Design review of a minibinder against a Brix domain protein

The binder covers a patch of the target where a helix lies beside several strands and the loops around them. The patch is largely hydrophobic in the middle, with charged and polar residues at its edges. The target is a probable Brix domain-containing ribosomal biogenesis protein from Methanobrevibacter, possibly just one domain of it. The starting binder has 63 residues, with an acidic N-terminus leading into a long first helix and then a second helix.

Target sequence: MLISTSRKPSQKTRKFCKNLAHATGFTSVNRGKMNMRELLLKALEVDEYNLAIVNEIKGNPSRISFYSNKGEILLTLLIGATIENEKMNIAPSQLKIVSEVDELNVLGEIFDFDLVDKAEDNYILISKSDDSPARIYFINKFGDRLNFQINVKKIIEVSND

Starting binder: EEEDEEEDEEEEEEEKLLVKWMRKIHPLYIVFKPIEKEYVKKHGEEAAKELKKLFIAYLRANV

Co-folded model of the target and the binder:
Amino acid sequence: MLISTSRKPSQKTRKFCKNLAHATGFTSVNRGKMNMRELLLKALEVDEYNLAIVNEIKGNPSRISFYSNKGEILLTLLIGATIENEKMNIAPSQLKIVSEVDELNVLGEIFDFDLVDKAEDNYILISKSDDSPARIYFINKFGDRLNFQINVKKIIEVSND
Amino acid sequence: EEEDEEEDEEEEEEEKLLVKWMRKIHPLYIVFKPIEKEYVKKHGEEAAKELKKLFIAYLRANV
């Protein structure tokens, strides 16, 4: 999956995309001067046919939209993120998803990771939260939870027409 | 508030353009992908990289 942004991203948004890419093994590409057509051609050049676009509000990464290569909007999330400089120690090729939030089970298909009932290490945890629809945690290959996490403030239903 | 409305309109337009281009490219990609896979088998990955460059150049010029 290719991760990029709206135009003129803040440093916080760039760091969010970098952290997400490091945690998942996805490719993050700076938007630069590319229009959407050029961004899509770049994705095809690097064999990354599905897109995640991060938009910001007042310089904060606040929205992620996931697109299929068929031109489908797969999922849109309103988010807050904890952005940290930390070693990920994740094996992305073996990454799994443990989900407590059924509405986000589709992330298994979007990310192309196995959705499993439980794991001890090297997984994404989609957890229920008292004050939001979900929190997304990253558990490294040692079983340690990373400080990098995503607060899912809203799950937006997708309409593809 | 006026800035917020303008940003929402720009995001919506950008999203429509992205979806529009993906829908145009997807049928061509579906045809190209099995051709690329056979080309890798017969001629190797380096030759297939050149074939992909030609495909991307075609998309840039015609789509």

Every structure and outcome here is computed by a structural model, so the effects are plausible but have not been measured.

1. Binding after His26→Tyr/Glu36→Lys/Arg60→Lys is predicted to be far worse than that of the starting design. In the first helix, Tyr26 still rests against the target's Asn69 and Lys70 but lacks the histidine's hydrogen bond to the Asn69 backbone. Lys36 turns a like-charge pairing with the target's Asp47 into a salt bridge. In the second helix, Lys60 keeps the backbone hydrogen bond to target Arg37 and the contact with target Leu41. The binder's Leu17 gains a contact with target Met36, while its Val19 and Arg23 let go of target Gly71. The loss cannot be assigned to one swap.

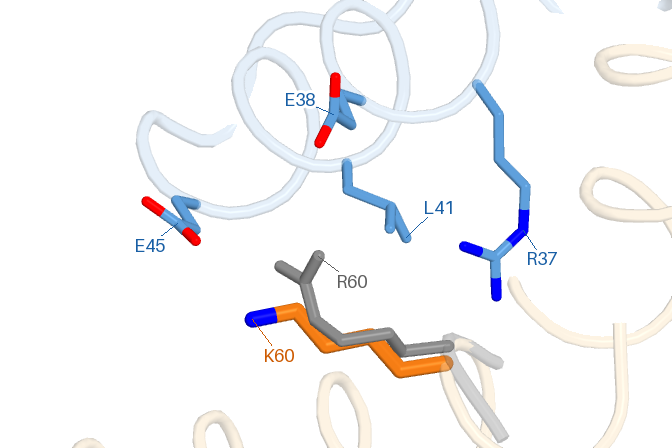
Arg60→Lys near target Arg37, Glu38, Leu41 and Glu45, with the old side chain in gray, the new one in orange and target residues in blue. Each close-up shows one of several predicted models, with close polar atoms joined by dashes; the text goes by what most predictions agree on, which may be fewer bonds.

2. If Leu17→Glu is made, the binder is expected to bind worse. Leu17, in the first helix, has no consistent contact with the target, and the glutamate only grazes target Met36. The binder's Val19 loses target Tyr67, and its Arg23 loses the hydrogen bond to the backbone of target Gly71. Another negative charge on an already acidic helix may disturb how it sits.

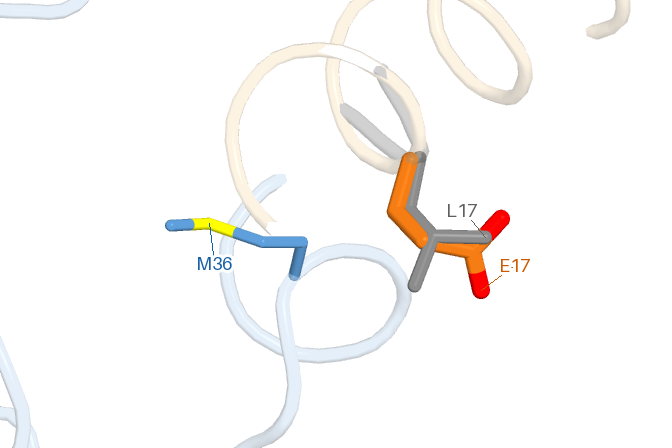
Leu17→Glu beside target Met36.

3. With Glu14→Arg/Ile25→Leu/Arg60→Lys installed, the model gives a far inferior binder. Arg14, in the first helix, still touches target Met36, but the charge reversal removes the salt bridge to target Arg31. Leu25, further along, keeps the isoleucine's contacts with target Leu40 and Leu44, and Lys60 keeps those of the arginine. The lost salt bridge is the most visible suspect, though Arg60→Lys also appears in mutant 1.

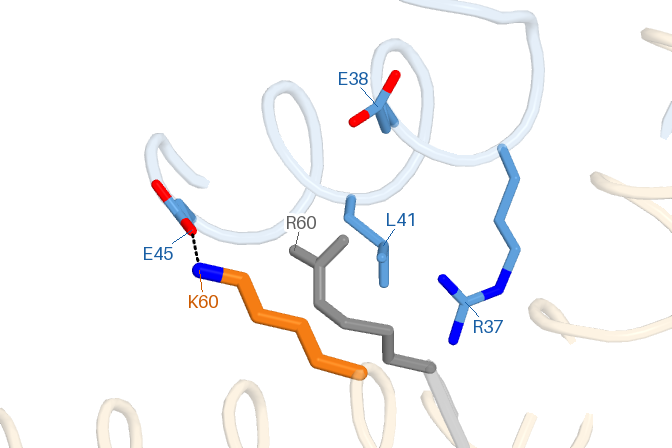
Arg60→Lys with target Arg37, Glu38, Leu41 and Glu45.

4. Predicted binding after Glu3→Leu is on par with that of the best design so far, which is still the starting design. Position 3 lies in the N-terminal loop, where neither side chain holds a contact with the target. The swap is not kept.

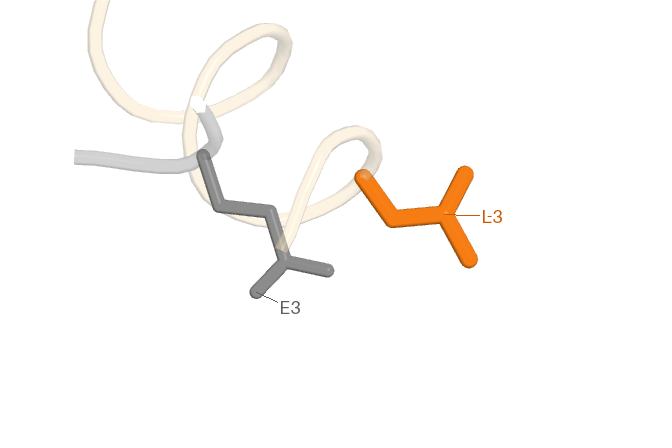
Glu3→Leu, with the old binder laid onto the new pose and no target residue near enough to draw.

5. If Ile25→Glu is made, the binder is predicted to bind far worse. Ile25 reaches from the first helix to Leu40 and Leu44 on the target's helix, and with glutamate there the model cannot place the binder reliably. The likely reason is the cost of taking a carboxylate out of water and setting it against leucines, which offer it no polar partner.

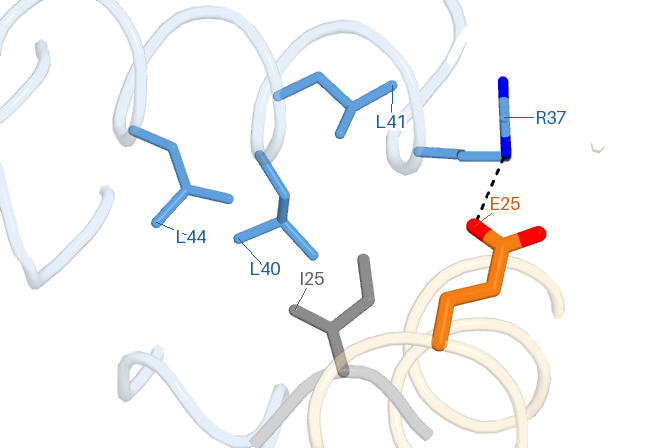
Ile25→Glu among target Arg37, Leu40, Leu41 and Leu44.

6. With Glu11→Gln/Trp21→Met/Met22→Val installed, the binder is expected to prove far inferior. All are in the first helix. Gln11 keeps the hydrogen bond to target Asn55 and adds others to target Ser65 and Tyr67, and Met21 meets target Arg37 as the tryptophan does. Met22 reaches the target's Leu40, Leu51, Tyr67, Ser68 and Gly71. The shorter, branched Val22 loses Leu51, Tyr67 and Ser68 and touches target Tyr49 and Lys70 instead. Poorer filling of this pocket may outweigh the new hydrogen bonds, but the swaps are not separated.

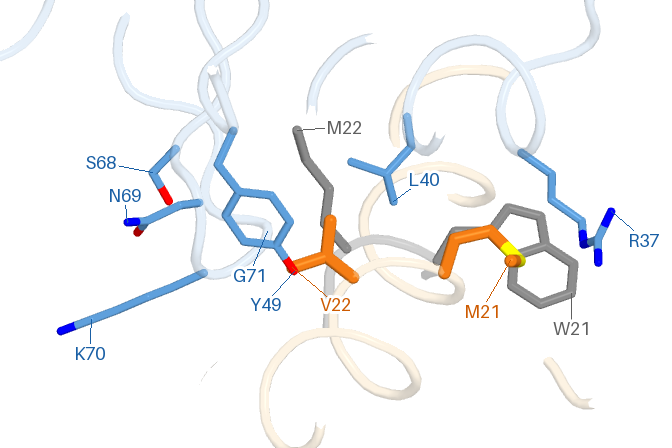
Met22→Val and Trp21→Met with target Arg37, Leu40, Tyr49 and the Ser68 to Gly71 loop.

7. Binding after Asp4→Phe is modelled as on par with that of the best design so far. Neither residue at this N-terminal loop position settles on the target, so the ring presumably has little to contribute. The starting design stays.

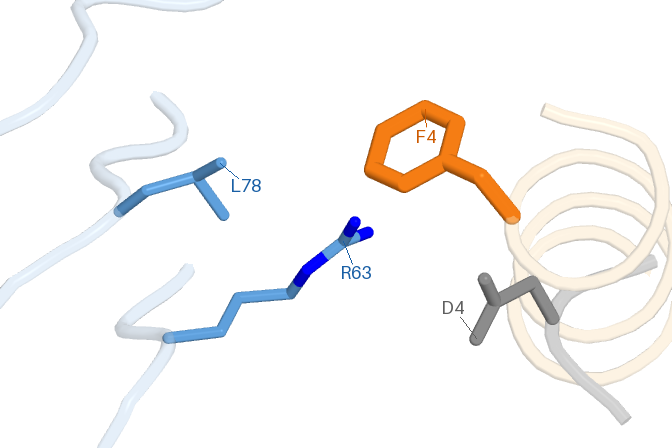
Asp4→Phe near target Arg63 and Leu78, with the old binder laid onto the new pose.

8. If Glu14→Leu/Arg23→Val/Arg60→Ala is made, the binder is predicted to bind far worse. No dependable binding position emerges, so only the old contacts can guide an explanation. Leucine cannot form Glu14's salt bridge to target Arg31, and valine lacks the group with which Arg23 can hydrogen bond to the backbone of target Gly71. Alanine leaves little of Arg60's side chain to cover target Leu41. Any of these could contribute.

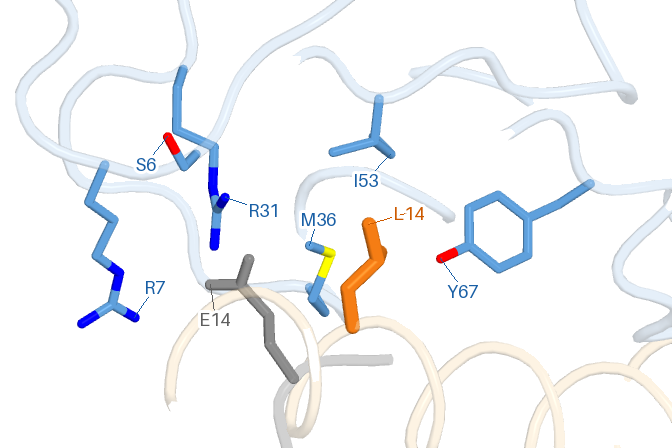
Glu14→Leu with target Ser6, Arg7, Arg31, Met36, Ile53 and Tyr67, the mutant laid onto the earlier design's pose.

9. With Glu3→Leu/Glu11→Asp/Val19→Ile installed, the model predicts a superior binder. Leu3 now lies against target Ile57, and the shorter Asp11 keeps the hydrogen bond to target Asn55. In the first helix, Val19 touches target Tyr67 and Gly71, whereas the larger Ile19 touches Gly71 and Ile73. The binder's Arg23 gives up its hydrogen bond to target Gly71. Better hydrophobic contact is a plausible cause, but Glu3→Leu alone makes no difference in mutant 4 and the other swaps are not isolated. All three are carried forward in the new best design so far.

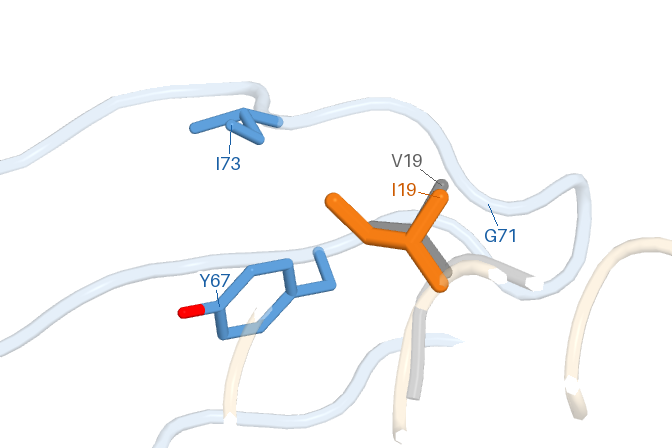
Val19→Ile with target Tyr67, Gly71 and Ile73.

10. Binding after Asp4→Phe, on this new background, is expected to match that of the best design so far. This time the ring reaches target Ile57 and Lys58, where the aspartate makes no lasting contact. Tying down a mobile loop may cost about as much as the contact returns. Asp4 stays.

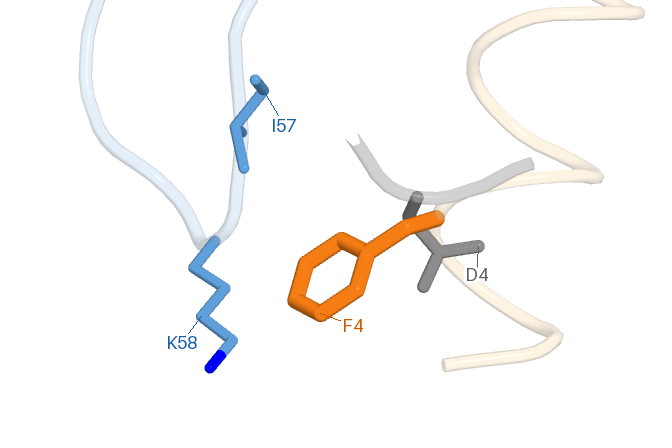
Asp4→Phe beside target Ile57 and Lys58.

11. If Tyr29→Asn/Lys33→Pro/Val63→Lys is made, the binder is predicted to bind far worse. The model finds no trustworthy arrangement for the complex. Before the swaps, Tyr29 covers target Leu44 and Tyr49, Tyr29 and Lys33 hydrogen bond to Tyr49, and the C-terminal Val63 just brushes target Arg37. Asparagine offers little hydrophobic surface, and proline may break the first helix, though their separate effects are unknown.

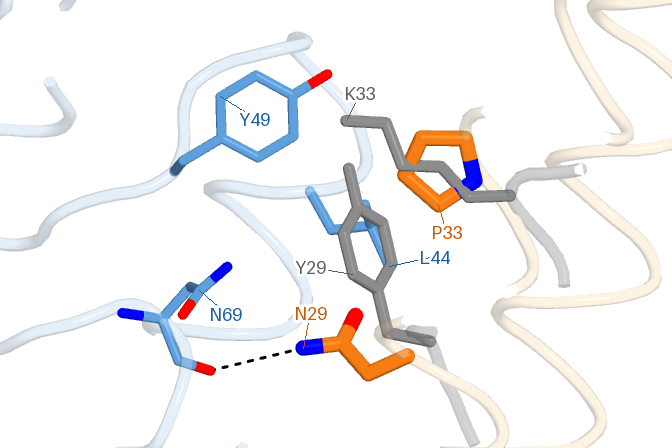
Tyr29→Asn and Lys33→Pro with target Leu44, Tyr49 and Asn69.

12. With Leu3→Arg/Glu14→Leu/Arg60→Tyr installed, the computed result is a far inferior binder. Again its placement is uncertain. In the best design so far, Leu3 touches target Ile57, Glu14 forms salt bridges to target Arg7 and Arg31, and Arg60 meets target Arg37 and Leu41. Leucine would leave Arg7 and Arg31 without their acidic partner. However, every mutant so far that changes position 14 also changes position 60, so the two cannot be told apart.

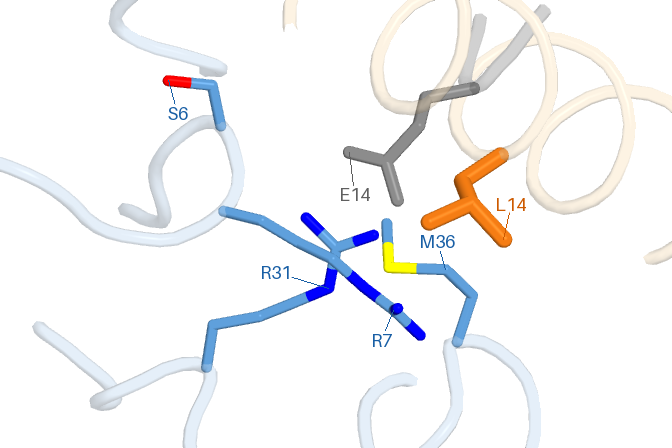
Glu14→Leu with target Ser6, Arg7, Arg31 and Met36.

13. Binding after Glu14→Met/Trp21→Tyr/Lys52→Gly is predicted to be far worse than that of the best design so far. Met14 keeps the contact with target Met36 but has no charge for target Arg7 and Arg31. Tyr21 retains target Arg37 and adds target Leu40. In the second helix, Gly52 loses the lysine's salt bridge to target Asp47 and its hydrogen bonds to the backbone of target Leu44 and Glu45. The binder's Tyr29 and Leu59 also lose hydrogen bonds. Arg60 is unchanged here, which strengthens the case for Glu14, but removing Lys52 could matter as much.

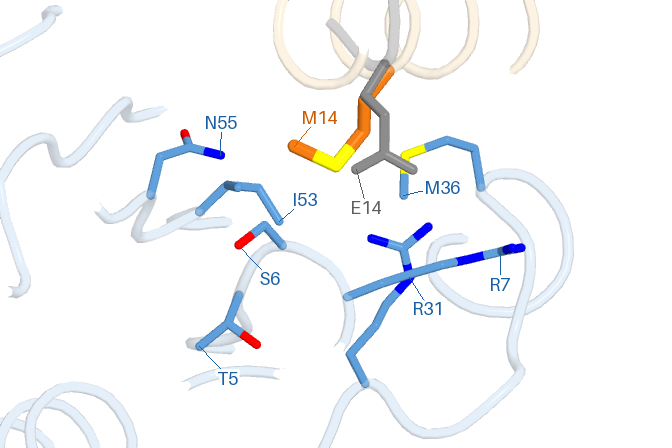
Glu14→Met with target Thr5, Ser6, Arg7, Arg31, Met36, Ile53 and Asn55.

14. If Glu36→Lys is made alone, the binder is expected to bind equally well. This first-helix swap again replaces a like-charge pairing with a salt bridge to target Asp47. The pair may be too exposed to water to be worth much, and the binder's Lys52 already partners Asp47. The result suggests that the loss in mutant 1 involves its other swaps. Glu36 stays.

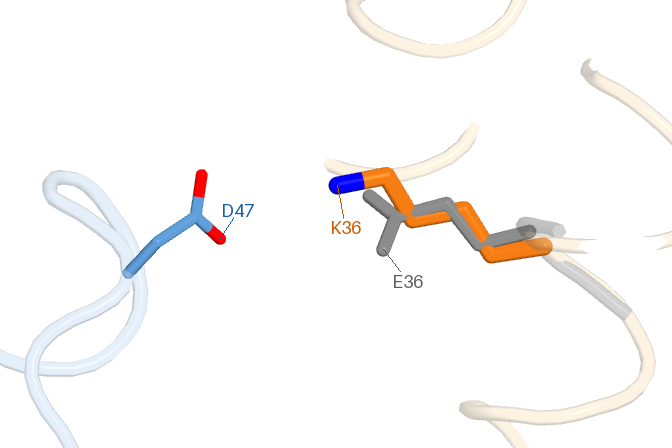
Glu36→Lys beside target Asp47.

15. With Leu18→Gly installed, the model gives an inferior binder. Leu18 sits in the first helix against target Met36 and Tyr67, while glycine only skims Met36. The binder's Asp11, Glu14 and Met22 lose close contact with target Asn55, Met36 and Leu51, respectively. Its Glu15 gains Met36, and its Arg23 regains the hydrogen bond to target Gly71. These gains apparently do not offset a hole in the hydrophobic center and a more flexible helix.

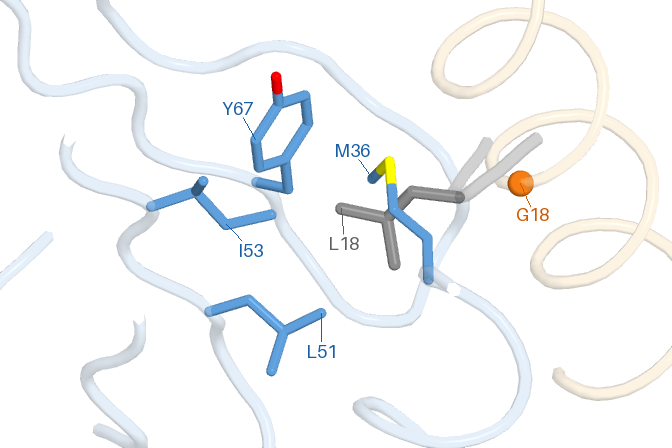
Leu18→Gly among target Met36, Leu51, Ile53 and Tyr67.

16. Binding after Tyr29→Leu is predicted to be better than that of the best design so far. Leucine keeps the contacts with target Leu44 and Tyr49 but gives up the hydrogen bond to Tyr49. The binder's Lys52 now hydrogen bonds to that tyrosine and eases away from target Glu45. Position 29 therefore seems to need hydrophobic surface more than a hydroxyl, which also fits the asparagine in mutant 11. Leu29 is carried forward.

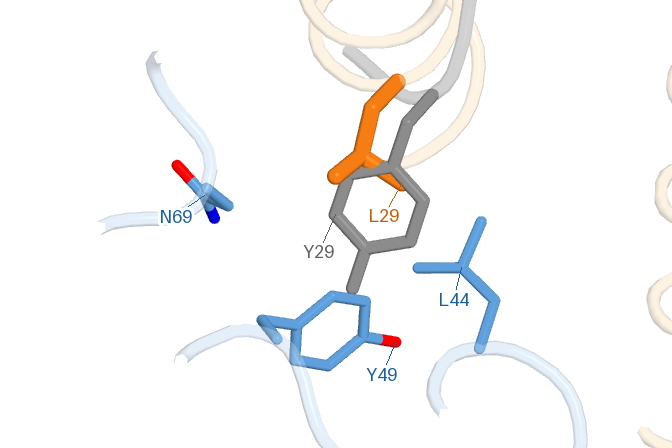
Tyr29→Leu with target Leu44, Tyr49 and Asn69.

17. If Arg23→Pro is made, the binder is expected to bind far worse. Arg23 has only light contact with target Lys70, Gly71 and Asp161, and proline still brushes the first two. The larger changes are nearby: the binder's Ile19 loses target Gly71, and its Met22 leaves target Leu51 and Tyr67 for Asn69, while its Trp21 gains target Leu40 and Leu41. Proline cannot donate a backbone hydrogen bond, so it probably distorts the middle of the first helix.

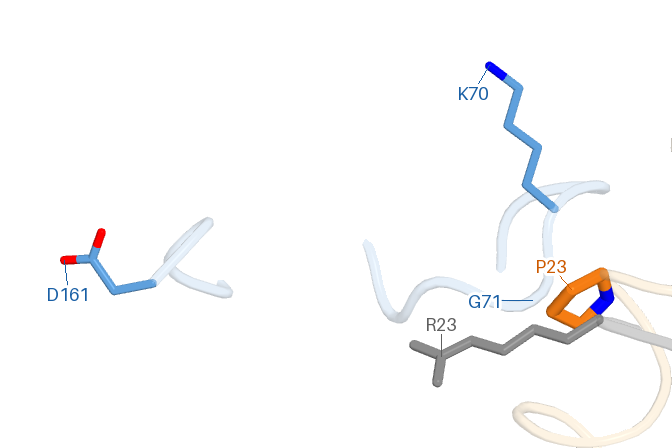
Arg23→Pro near target Lys70, Gly71 and Asp161.

18. With Glu7→Leu/Glu15→Ile/His26→Tyr installed, the model predicts an equivalent binder. At the start of the first helix, Glu7 only grazes target Glu56 to Lys58, whereas Leu7 lies against target Asn55 and Arg63. Ile15 still touches target Tyr67 but loses the hydrogen bond to it and the contact with target Ile73. Tyr26 again lacks the hydrogen bond to the backbone of target Asn69. Gains and losses may cancel, and none of the swaps is kept. Since Tyr26 is tolerated here, suspicion in mutant 1 shifts toward Arg60→Lys, although the backgrounds differ and the contacts show no reason for it.

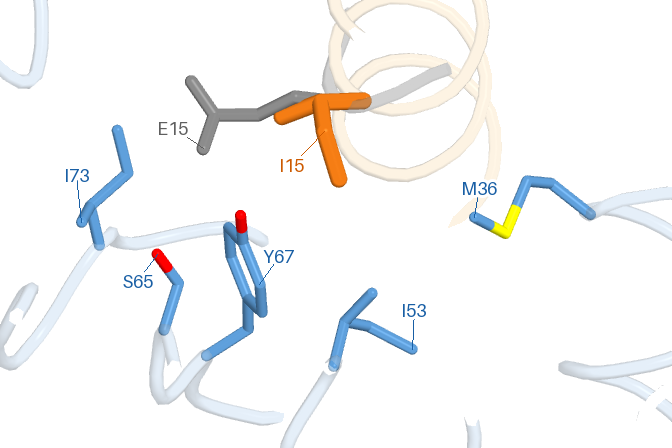
Glu15→Ile with target Met36, Ile53, Ser65, Tyr67 and Ile73.

19. Binding after Met22→Arg is predicted to be worse than that of the best design so far. The arginine leaves the pocket around target Leu40, Leu51 and Tyr67, lies along target Lys70 and Glu72, and hydrogen bonds to the backbone of target Gly71. The binder shifts and makes some new contacts, but its Asp11 loses target Asn55 and its Glu14 loses the salt bridge to target Arg7. Taken with the valine in mutant 6, this suggests that the pocket suits a side chain that is both long and nonpolar.

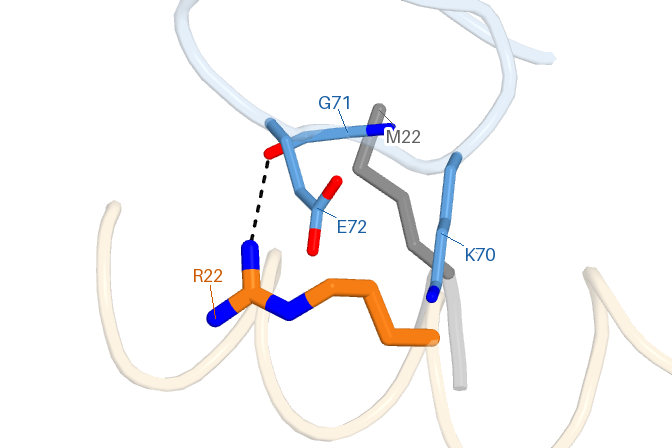
Met22→Arg with target Lys70, Gly71 and Glu72, the old binder laid onto the new pose.

The best design overall is mutant 16, which carries Glu3→Leu/Glu11→Asp/Val19→Ile/Tyr29→Leu. It is predicted to bind better than the starting design, and the model is confident of its interface.

Final binder: EELDEEEDEEDEEEEKLLIKWMRKIHPLLIVFKPIEKEYVKKHGEEAAKELKKLFIAYLRANV

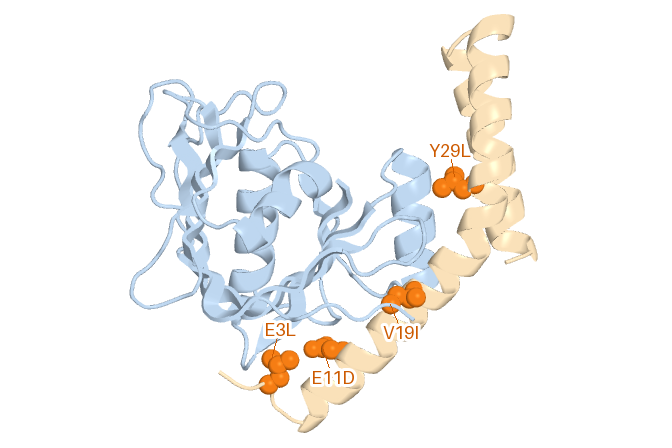
The whole final complex, with the target in pale blue, the binder in pale orange and the side chains that differ from the start as orange spheres.

The predictions favor an unbroken first helix with a hydrophobic face. The binder's Leu18 and Met22 fill the area around target Met36, Leu40, Leu51 and Tyr67. Its Ile25 meets target Leu40, and its Leu29 suits target Leu44 and Tyr49 better than tyrosine does. Ile19, against target Ile73, belongs to a favorable combination but is untested alone.

Around that face, the predictions favor keeping the binder's Glu14 opposite target Arg7 and Arg31, its Lys52 by target Asp47 and Tyr49, and its Arg60 by target Arg37, Leu41 and Glu45. Every mutant that replaces one of these is predicted to bind far worse, though always with other swaps present. Binder position 11 holds target Asn55 with either glutamate or aspartate.

The predictions argue against glutamate at binder positions 17 and 25, arginine at 22, glycine at 18 and proline within the first helix. Single hydrophobic swaps in the N-terminal loop and an extra salt bridge to target Asp47 are tolerated but bring no predicted gain.